# Walking a nanobody across an alanine-lined helix

At the centre of this site sits an alanine, a residue with almost no side chain, so a partner can come close to the helix that carries it. The target is an alpha/beta hydrolase family protein from Actinomycetes, and the binder is a nanobody, a single antibody domain that makes contact mainly through three loops, CDR1 to CDR3. Nobody has measured how tightly any of these designs bind: the structures and the verdicts on them alike are computer predictions.

Target sequence: MEPGTVIITVPGLRGHVEEHWQTRLAAATPNVRPVPPLGRRNPSLDERVVDLHQAIESADGPVVIVAHSGGVITTIHWAARHAESVPGRIRGALLATPPDLAAELPAEYPTLATLAGLGWLPIPLKPLPFPSIVALSSNDTLGDPVRVRAMAAAWGSRIEEIGPVGHLNPASGYGDWPQAEPLITELCTMEVPR

Starting nanobody: QVQLQESGGGLVMTGGSLRLSCAVSGRISDEYLVAWFRQAPGKEREFVSGMIIVLNYTYSADSVKDRFTISRDKTKNTVYLQMNSLKPEDTAVYYCAADKLGYNGNAYSEGNFDYWGQGTQVTVSS

Modelled complex:
């Protein structure tokens, strides 16, 4: 990790979960800061974007965003609203297993209608103004690989194919995800603008 | 392999309209991007308008956003560019391009498109 770079982790809809690889990364690595508030469920997108923006503004250096699932969608919305107001601040983003939100999610998640009412849809498809890597699972039930490749193309992201890892969460066996480290290191070495 | 052939170019007056066609031979599935690029004399080739097929999403460069529309007729295996309110600065060779989604899917950069037509000239007169 390059000194002075702040890593901000952005969780999915359930917030930060103790046994999740993002939480373990934050506990094990200096300069990793999870986006507050910890533990909240189903907040509006606006609240999530505000929390992310405040974390970015308060960082004492260049930022690498590390987002998972709904955290990817939070990051995309944040970028559409705010990235131009903080030019050069984001060195890069790791966008792990974004959901495509094209079909209804499993019952433990809100409906698409509820997510739309909370501001999550439509997902912005404008190019990101910073380097990014989409980590693509071949068997993620929340993100069809073809649709995720298409979203990455719209964002201008490079795809890292990470194999049949499900949704890259504790339920699919990913309380640890050591492949995050080389990807984060790559993003930390990038210059903006590229 | 995918092969692309543009048609419909020509001379048109400022303010006029023109519809370009791109006949596609081969299969373009949901895993493809399709796009139009253009190159004016003395300038680099630039992105004009594109479609991400699986998302049913169309997008355009800011300079043409309210005037040009990309569309597709799946049954005729043809991609179109409808150009309205044409201006002299739209004078260019227009290229149809396609790409199968892969590792580096920048939907806006010519460097990420594998398949190209030969181009069709559009000339907009005063």
């Amino acid at each position: 990790m390059e000194p002075g770079t702040v890593i901000i982790t952005v969780p999915g809809l359930r917030g930060h979960v103790e046994e999740h690889w993002q939480t373990r990364l934050a506990a094990a690595t200096p300069n990793v800061r999870p986006v507050p508030p910890l533990g909240r469920r189903n907040p509006s997108l606006d609240e999530r974007v505000v929390d992310l923006h405040q974390a970015i503004e308060s960082a004492d250096g260049p930022v690498v965003i590390v987002a998972h699932s709904g955290g990817v969608i939070t990051t995309i919305h944040w970028a559409a609203r705010h990235a131009e107001s903080v030019p050069g601040r984001i060195r890069g983003a790791l966008l792990a297993t974004p959901p495509d939100l094209a079909a209804e999610l499993p019952a433990e998640y809100p409906t698409l209608a509820t997510l739309a009412g909370l501001g999550w849809l439509p997902i912005p498809l404008k190019p990101l103004p910073f380097p990014s890597i989409v980590a693509l699972s071949s068997n993620d039930t929340l993100g069809d690989p073809v649709r995720v490749r298409a979203m990455a193309a719209a964002w201008g992201s490079r795809i890292e194919e990470i194999g049949p890892v499900g949704h890259l969460n504790p339920a699919s066996g990913y309380g640890d995800w050591p492949q995050a480290e080389p990807l984060i290191t790559e993003l930390c070495t990038m210059e903006v603008p590229r | 392999q995918v092969q692309l052939q543009e048609s419909g170019g020509g001379l048109v007056m400022t303010g006029g309209s023109l519809r370009l066609s791109c006949a596609v031979s081969g299969r373009i599935s949901d895993e493809y991007l399709v796009a139009w690029f253009r190159q004016a004399p003395g300038k680099e080739r630039e992105f004009v308008s594109g479609m991400i097929i699986v998302l049913n999403y169309t997008y355009s460069a800011d300079s043409v956003k309210d005037r040009f529309t990309i569309s597709r007729d799946k049954t005729k295996n043809t991609v179109y560019l409808q150009m309205n309110s044409l201006k002299p600065e739209d004078t260019a060779v227009y290229y149809c391009a396609a790409d199968k989604l892969g590792y580096n899917g920048n939907a806006y950069s010519e460097g990420n498109f594998d398949y190209w037509g030969q181009g069709t000239q559009v000339t907009v007169s005063s």

Residues are numbered sequentially along each chain, not by an antibody scheme. The central alanine is the target's Ala153. Around it lie the rest of the helix (Val146, Arg147, Arg149, Ala150, Met151, Ala154), a loop with Leu125, Lys126 and Pro127, and a strand with Arg158, Ile159 and Glu161.

In the starting model, the binder's CDR1 placed Glu31 against Val146. From CDR2, Ile52, Val54, Leu55 and Tyr57 covered the helix and Leu125. CDR3 ran alongside, with backbone hydrogen bonds from Gly105 and Ala107 to Ala153 and from Tyr103 to Ile159. Each step below changed one or two binder residues in the best design so far, called the template.

## Step 1: Asn104→Ile / Asn106→Tyr

Both replacements fell in CDR3. Asn104 had no lasting contact with the target, while Asn106 lightly touched Ala153 and Gly156. The pair was predicted to bind more weakly, and the template stayed as it was. Tyr106 did settle against Gly156, but Ile104 only grazed Ser157. Elsewhere, the binder's Ala107 lost its packing on Ala153, and Tyr108 lost its side-chain hydrogen bond to the backbone of Ala154. Those losses may explain the result, though the pair cannot show which replacement caused them.

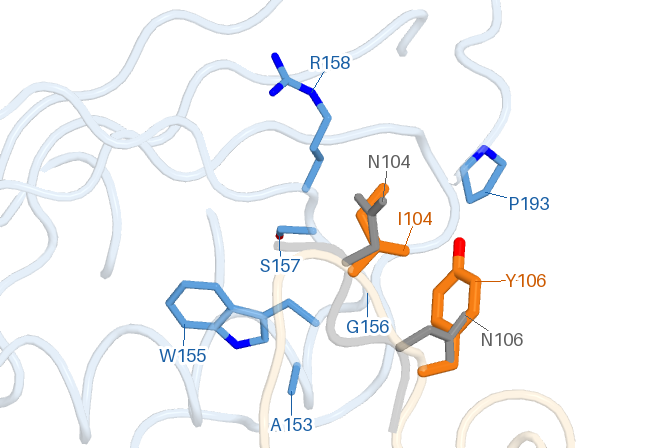
Binder replacements Asn106→Tyr and Asn104→Ile near the target's Ala153, Trp155, Gly156, Ser157, Arg158 and Pro193; old side chains are gray, new ones orange and target residues blue. These views use one predicted model apiece and draw its polar contacts as dashes; the text goes by what most predictions agree on, which may be fewer bonds.

## Step 2: Leu55→Lys / Gly105→Glu

Leu55, in CDR2, packed on Leu125, Ala150 and Met151 of the target. Gly105, in CDR3, paired with Ala153 through its backbone. With both replaced, the modelled interface deteriorated sharply, and the template was kept. The model no longer gave a trustworthy placement, so no new contacts can be read. Putting a charged lysine where leucine had met nonpolar side chains was probably unfavorable, but the glutamate arrived with it and may share the blame.

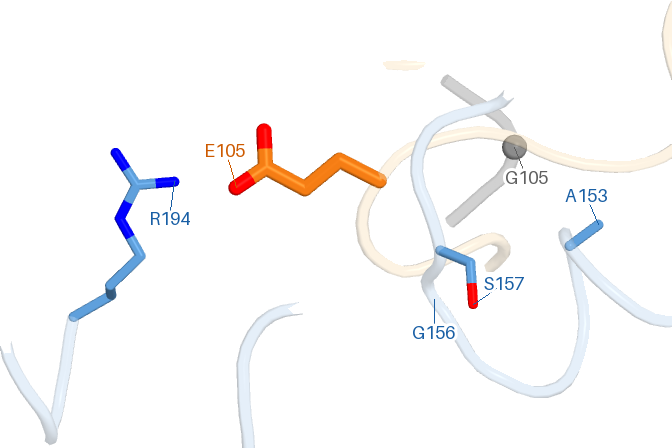
Binder replacement Gly105→Glu, laid onto the earlier design's pose, with the target's Ala153, Gly156, Ser157 and Arg194.

## Step 3: Asp30→Tyr

Asp30 sat at the edge of the interface in CDR1, just brushing Val146. Its replacement left predicted binding essentially unchanged, so the template was retained. Tyr30 rested more firmly on Val146, yet the added contact brought no predicted gain. The contacts alone do not say why.

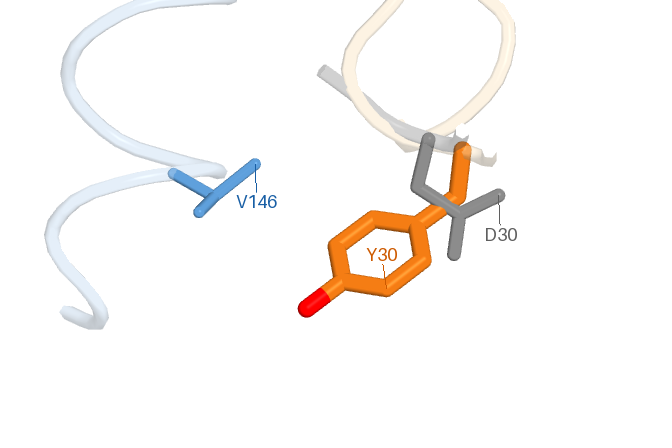
Binder replacement Asp30→Tyr beside the target's Val146.

## Step 4: Tyr108→Arg / Phe113→Tyr

Tyr108, in CDR3, packed on Pro127 and Ala154, and its side chain formed a hydrogen bond to the backbone of Ala154. Phe113 had no lasting contact with the target. Together, the replacements were predicted to make the nanobody bind more tightly, and both were carried into the template. Arg108 kept only the packing on Pro127, and Gly105 lost its backbone hydrogen bond with Ala153. Tyr103, meanwhile, gained packing on Ile159. On balance these contacts do not clearly account for the improvement, and credit cannot be divided between the two changes.

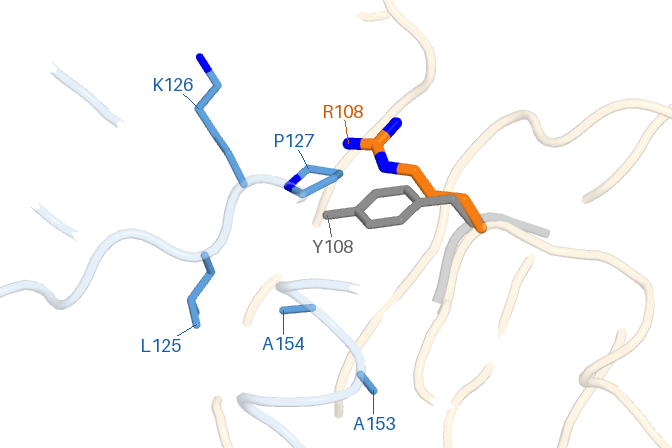
Binder replacement Tyr108→Arg near the target's Leu125, Lys126, Pro127, Ala153 and Ala154.

## Step 5: Asn106→Tyr / Ser109→Tyr

The first replacement returned to a position seen in Step 1, this time with Asn104 left in place. Asn106 packed on Gly156, and Ser109 had no lasting target contact. The modelled interface improved, and the template took on both tyrosines. Tyr106 packed on Pro127 as well as Gly156, and the binder's Leu33 gained contact with Ala153. Tyr109 still did not touch the target steadily. The larger aromatic ring at 106 probably helped by covering more of the loop, although Ser109→Tyr was never tested apart from it.

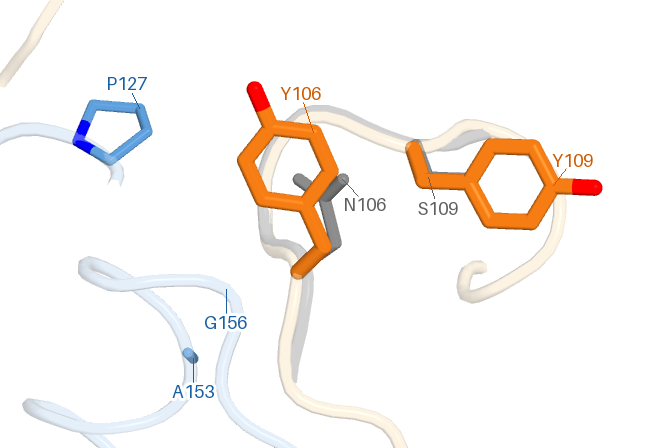
Binder replacements Asn106→Tyr and Ser109→Tyr near the target's Pro127, Ala153 and Gly156.

## Step 6: Asp30→Glu

Here Asp30 was replaced by a residue of the same charge but one carbon longer. As before, it had only brushed Val146. Predicted binding was about the same, and the template did not change. Glu30 made no lasting contact, and Tyr103 lost its packing on Glu161 across the interface. With so little contact at position 30 to begin with, a muted effect is unsurprising.

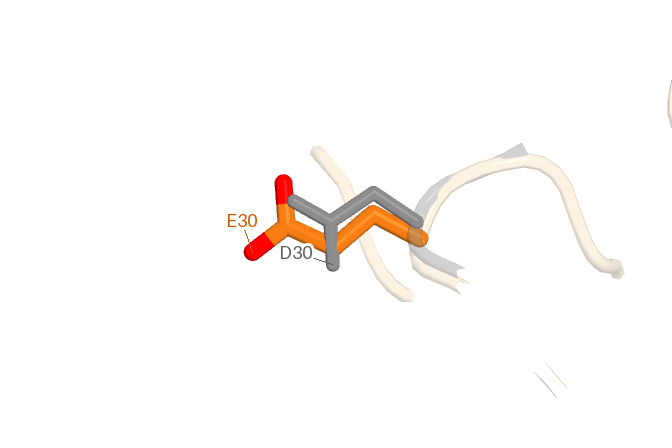
Binder replacement Asp30→Glu, with no target residue close enough to be drawn.

## Step 7: Glu31→Tyr

Next door in CDR1, Glu31 packed on Val146. Replacing it was predicted to weaken binding severely, and Glu31 remained in the template. No dependable arrangement emerged for Tyr31. The change removed a negative charge and added an aromatic ring, and the contacts do not reveal which mattered.

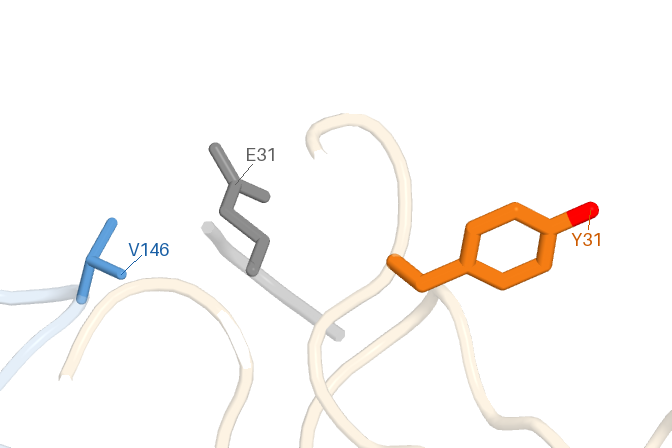
Binder replacement Glu31→Tyr, laid onto the earlier design's pose, beside the target's Val146.

## Step 8: Ile52→Val / Tyr106→Ile

Ile52, in CDR2, packed on Ala150 and Ala154, while Tyr106 covered Pro127 and Gly156. Predicted binding was greatly reduced by the pair, and the template kept both original residues. The new side chains could not be placed with confidence. Both replacements made the side chain smaller, so lost coverage is a reasonable suspicion, but their separate effects remain unknown.

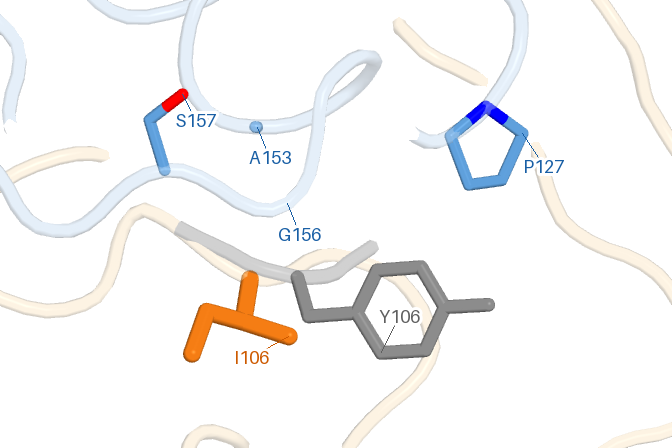
Binder replacement Tyr106→Ile near the target's Pro127, Ala153, Gly156 and Ser157.

## Step 9: Tyr103→Arg

Tyr103, in CDR3, shared a backbone hydrogen bond with Ile159. It also packed on Ile159 and Glu161, and formed a further hydrogen bond to Glu161. With arginine there instead, the design was predicted to bind more tightly, and Arg103 joined the template. The backbone pairing with Ile159 survived, as did the packing on Glu161. Arginine's positive charge beside the target's negative glutamate is the likely advantage, and here a single replacement accounts for the whole change.

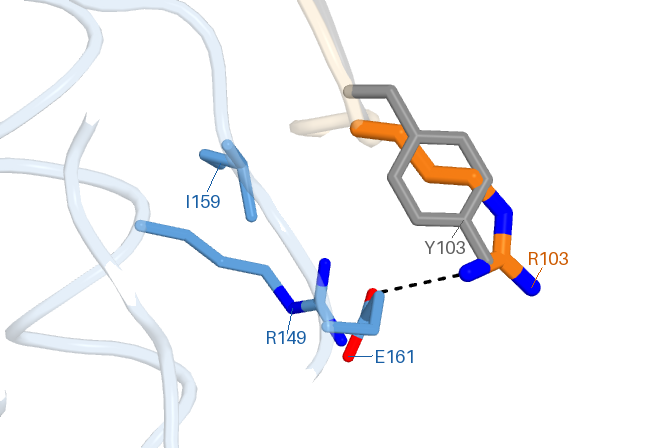
Binder replacement Tyr103→Arg near the target's Arg149, Ile159 and Glu161.

## Step 10: Leu55→Trp

Leu55 now packed on Leu125, Arg147, Ala150 and Met151. Its replacement by tryptophan caused the modelled interface to deteriorate markedly, and the template kept leucine. Trp55 actually reached the target's Asp100 and made a side-chain hydrogen bond to the backbone of Arg147. However, it lost Ala150, as did neighboring Ile52. The larger side chain probably disturbed the close packing on that small alanine.

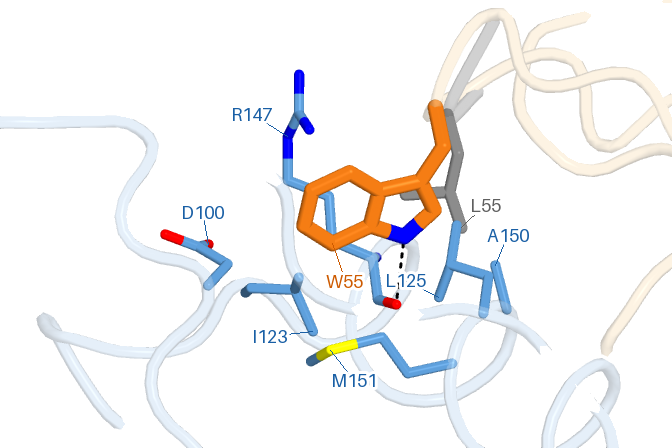
Binder replacement Leu55→Trp near the target's Asp100, Ile123, Leu125, Arg147, Ala150 and Met151.

## Step 11: Leu101→Tyr / Gly105→Tyr

Leu101, in CDR3, packed on Arg149 and Ala150, and Gly105 lay lightly against Ala153. This double replacement was predicted to bind far more weakly, so neither tyrosine was kept. The model offered no reliable position for either one. Two bulky rings entering the same loop may have been hard to accommodate, but the pair does not separate their effects.

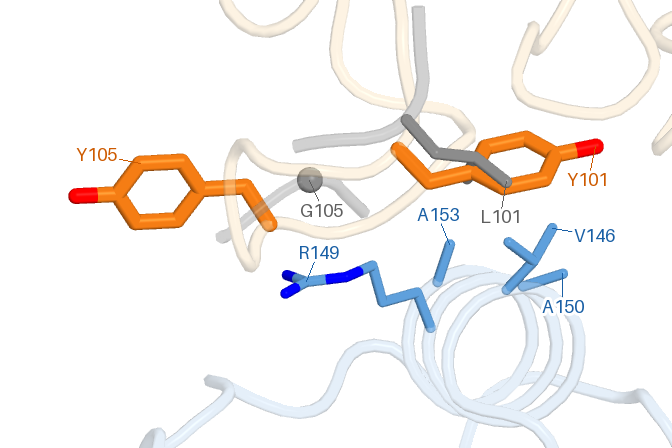
Binder replacements Leu101→Tyr and Gly105→Tyr near the target's Val146, Arg149, Ala150 and Ala153.

## Step 12: Tyr57→Leu / Gly105→Tyr

Tyr57, in CDR2, packed on Leu125, while Gly105 again lay close to Ala153. Predicted binding was heavily reduced, and the template was left alone. Leu57 still met Leu125, Tyr105 packed on Ala153, and Ile52 gained contact with Ala153 too. The listed contacts therefore do not explain the drop, a reminder that more contact need not mean a better interface.

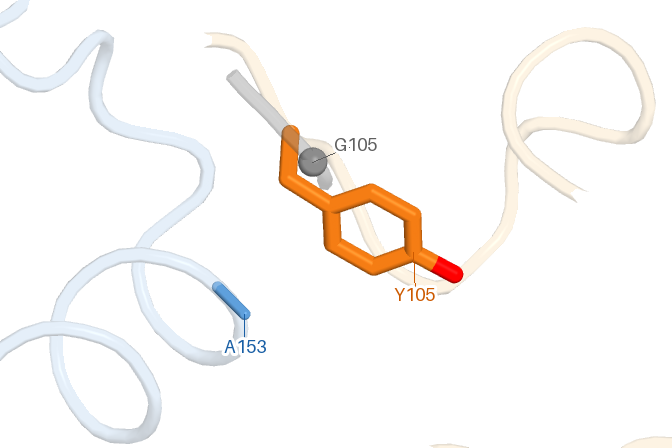
Binder replacement Gly105→Tyr beside the target's Ala153.

## Step 13: Leu55→Ser / Gly105→Leu

Leu55 still covered Leu125, Arg147, Ala150 and Met151, and Gly105 touched Ala153 only lightly. Exchanging both brought a steep deterioration in the modelled interface, and the template held on to its leucine and glycine. Neither newcomer had a clear placement. Serine is smaller and more polar than leucine, so lost nonpolar packing is a plausible cause, with the change at 105 as a possible accomplice.

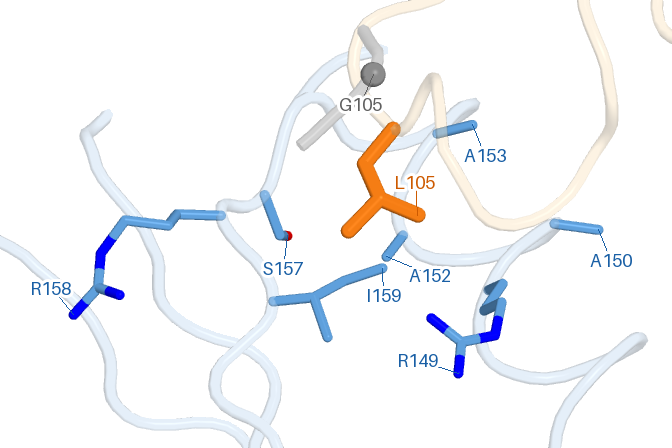
Binder replacement Gly105→Leu, laid onto the earlier design's pose, near the target's Arg149, Ala150, Ala152, Ala153, Ser157, Arg158 and Ile159.

## Step 14: Asn104→Asp / Tyr106→Asn

By this point Asn104 packed on Arg158, and its side chain formed a hydrogen bond to the backbone of Ile159. Tyr106 packed on Pro127 and Gly156. The pair was predicted to bind more weakly, and the template stayed put. Asp104 had no lasting contact, and Asn106 kept Gly156 but not Pro127. Gly105 regained its backbone hydrogen bond with Ala153, evidently without making up the difference. The smaller side chain at 106 probably cost some packing, though the loss at 104 may matter as much.

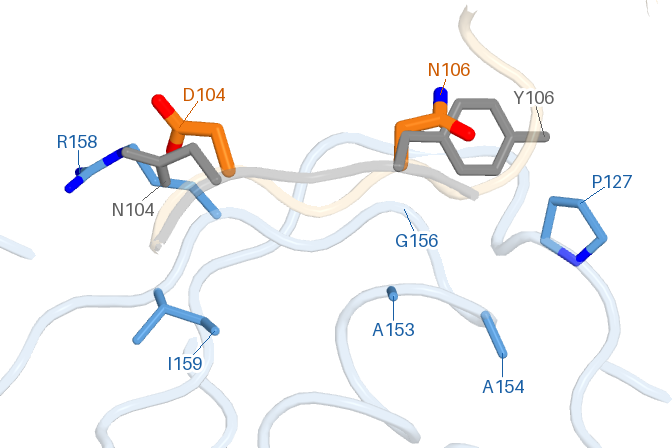
Binder replacements Tyr106→Asn and Asn104→Asp near the target's Pro127, Ala153, Ala154, Gly156, Arg158 and Ile159.

## Step 15: Val54→Thr

Val54, in CDR2, packed on Val146 and Arg147 and made a backbone hydrogen bond to Arg147. Threonine, similar in size but more polar, was predicted to bind much more weakly, and valine stayed. Thr54 kept both packing partners and added Ala150, but the backbone hydrogen bond to Arg147 was gone. That loss is the likeliest visible reason.

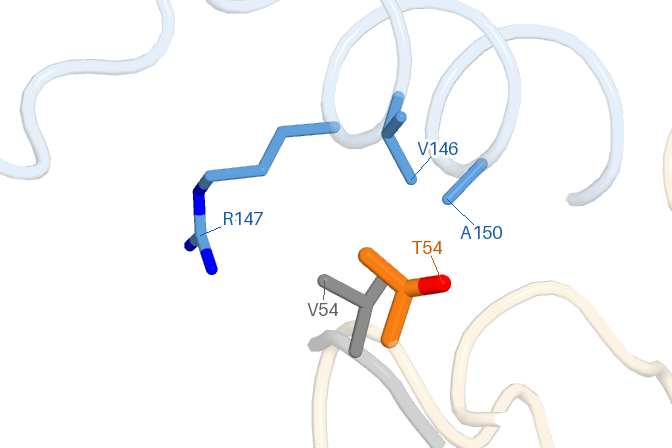
Binder replacement Val54→Thr near the target's Val146, Arg147 and Ala150.

## The final design

The best design was the template from Step 9, carrying Tyr103→Arg, Asn106→Tyr, Tyr108→Arg, Ser109→Tyr and Phe113→Tyr. It was predicted to bind far more tightly than the starting nanobody.

Final nanobody: QVQLQESGGGLVMTGGSLRLSCAVSGRISDEYLVAWFRQAPGKEREFVSGMIIVLNYTYSADSVKDRFTISRDKTKNTVYLQMNSLKPEDTAVYYCAADKLGRNGYARYEGNYDYWGQGTQVTVSS

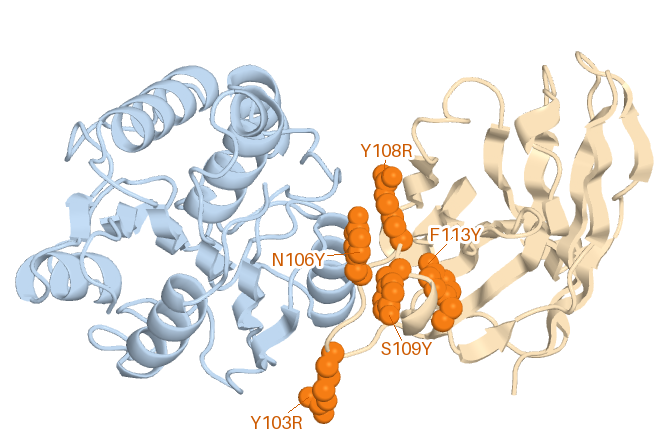
The whole final complex, with the target in pale blue, the binder in pale orange and the side chains that differ from the start as orange spheres.

## What this target wants from a binder

The predictions favor a snug, nonpolar CDR2 over the helix. Position 55 is best served by leucine: tryptophan failed there alone, and lysine and serine failed in company. Position 54 favors valine, with its backbone hydrogen bond to Arg147. Ile52 and Tyr57 look worth keeping, although each was tested only alongside another change. In CDR1, Glu31 appears important, while position 30 tolerates variation.

In CDR3, the clearest lesson is arginine at 103, facing Glu161. A broad aromatic side chain at 106 seems to suit Pro127 and Gly156, provided Asn104 is left to hold Arg158 and Ile159; every test of 104 also changed 106, so this remains tentative. Arginine at 108 is acceptable against Pro127, but its own contribution is unproven, as are those of the tyrosines at 109 and 113, which do not touch the target steadily. Leu101 is best left alone for now.

What to avoid, on these predictions, is crowding the small alanines. Every design with a side chain added at Gly105 fared far worse, and although none tested that change by itself, glycine is the prudent choice beside Ala153.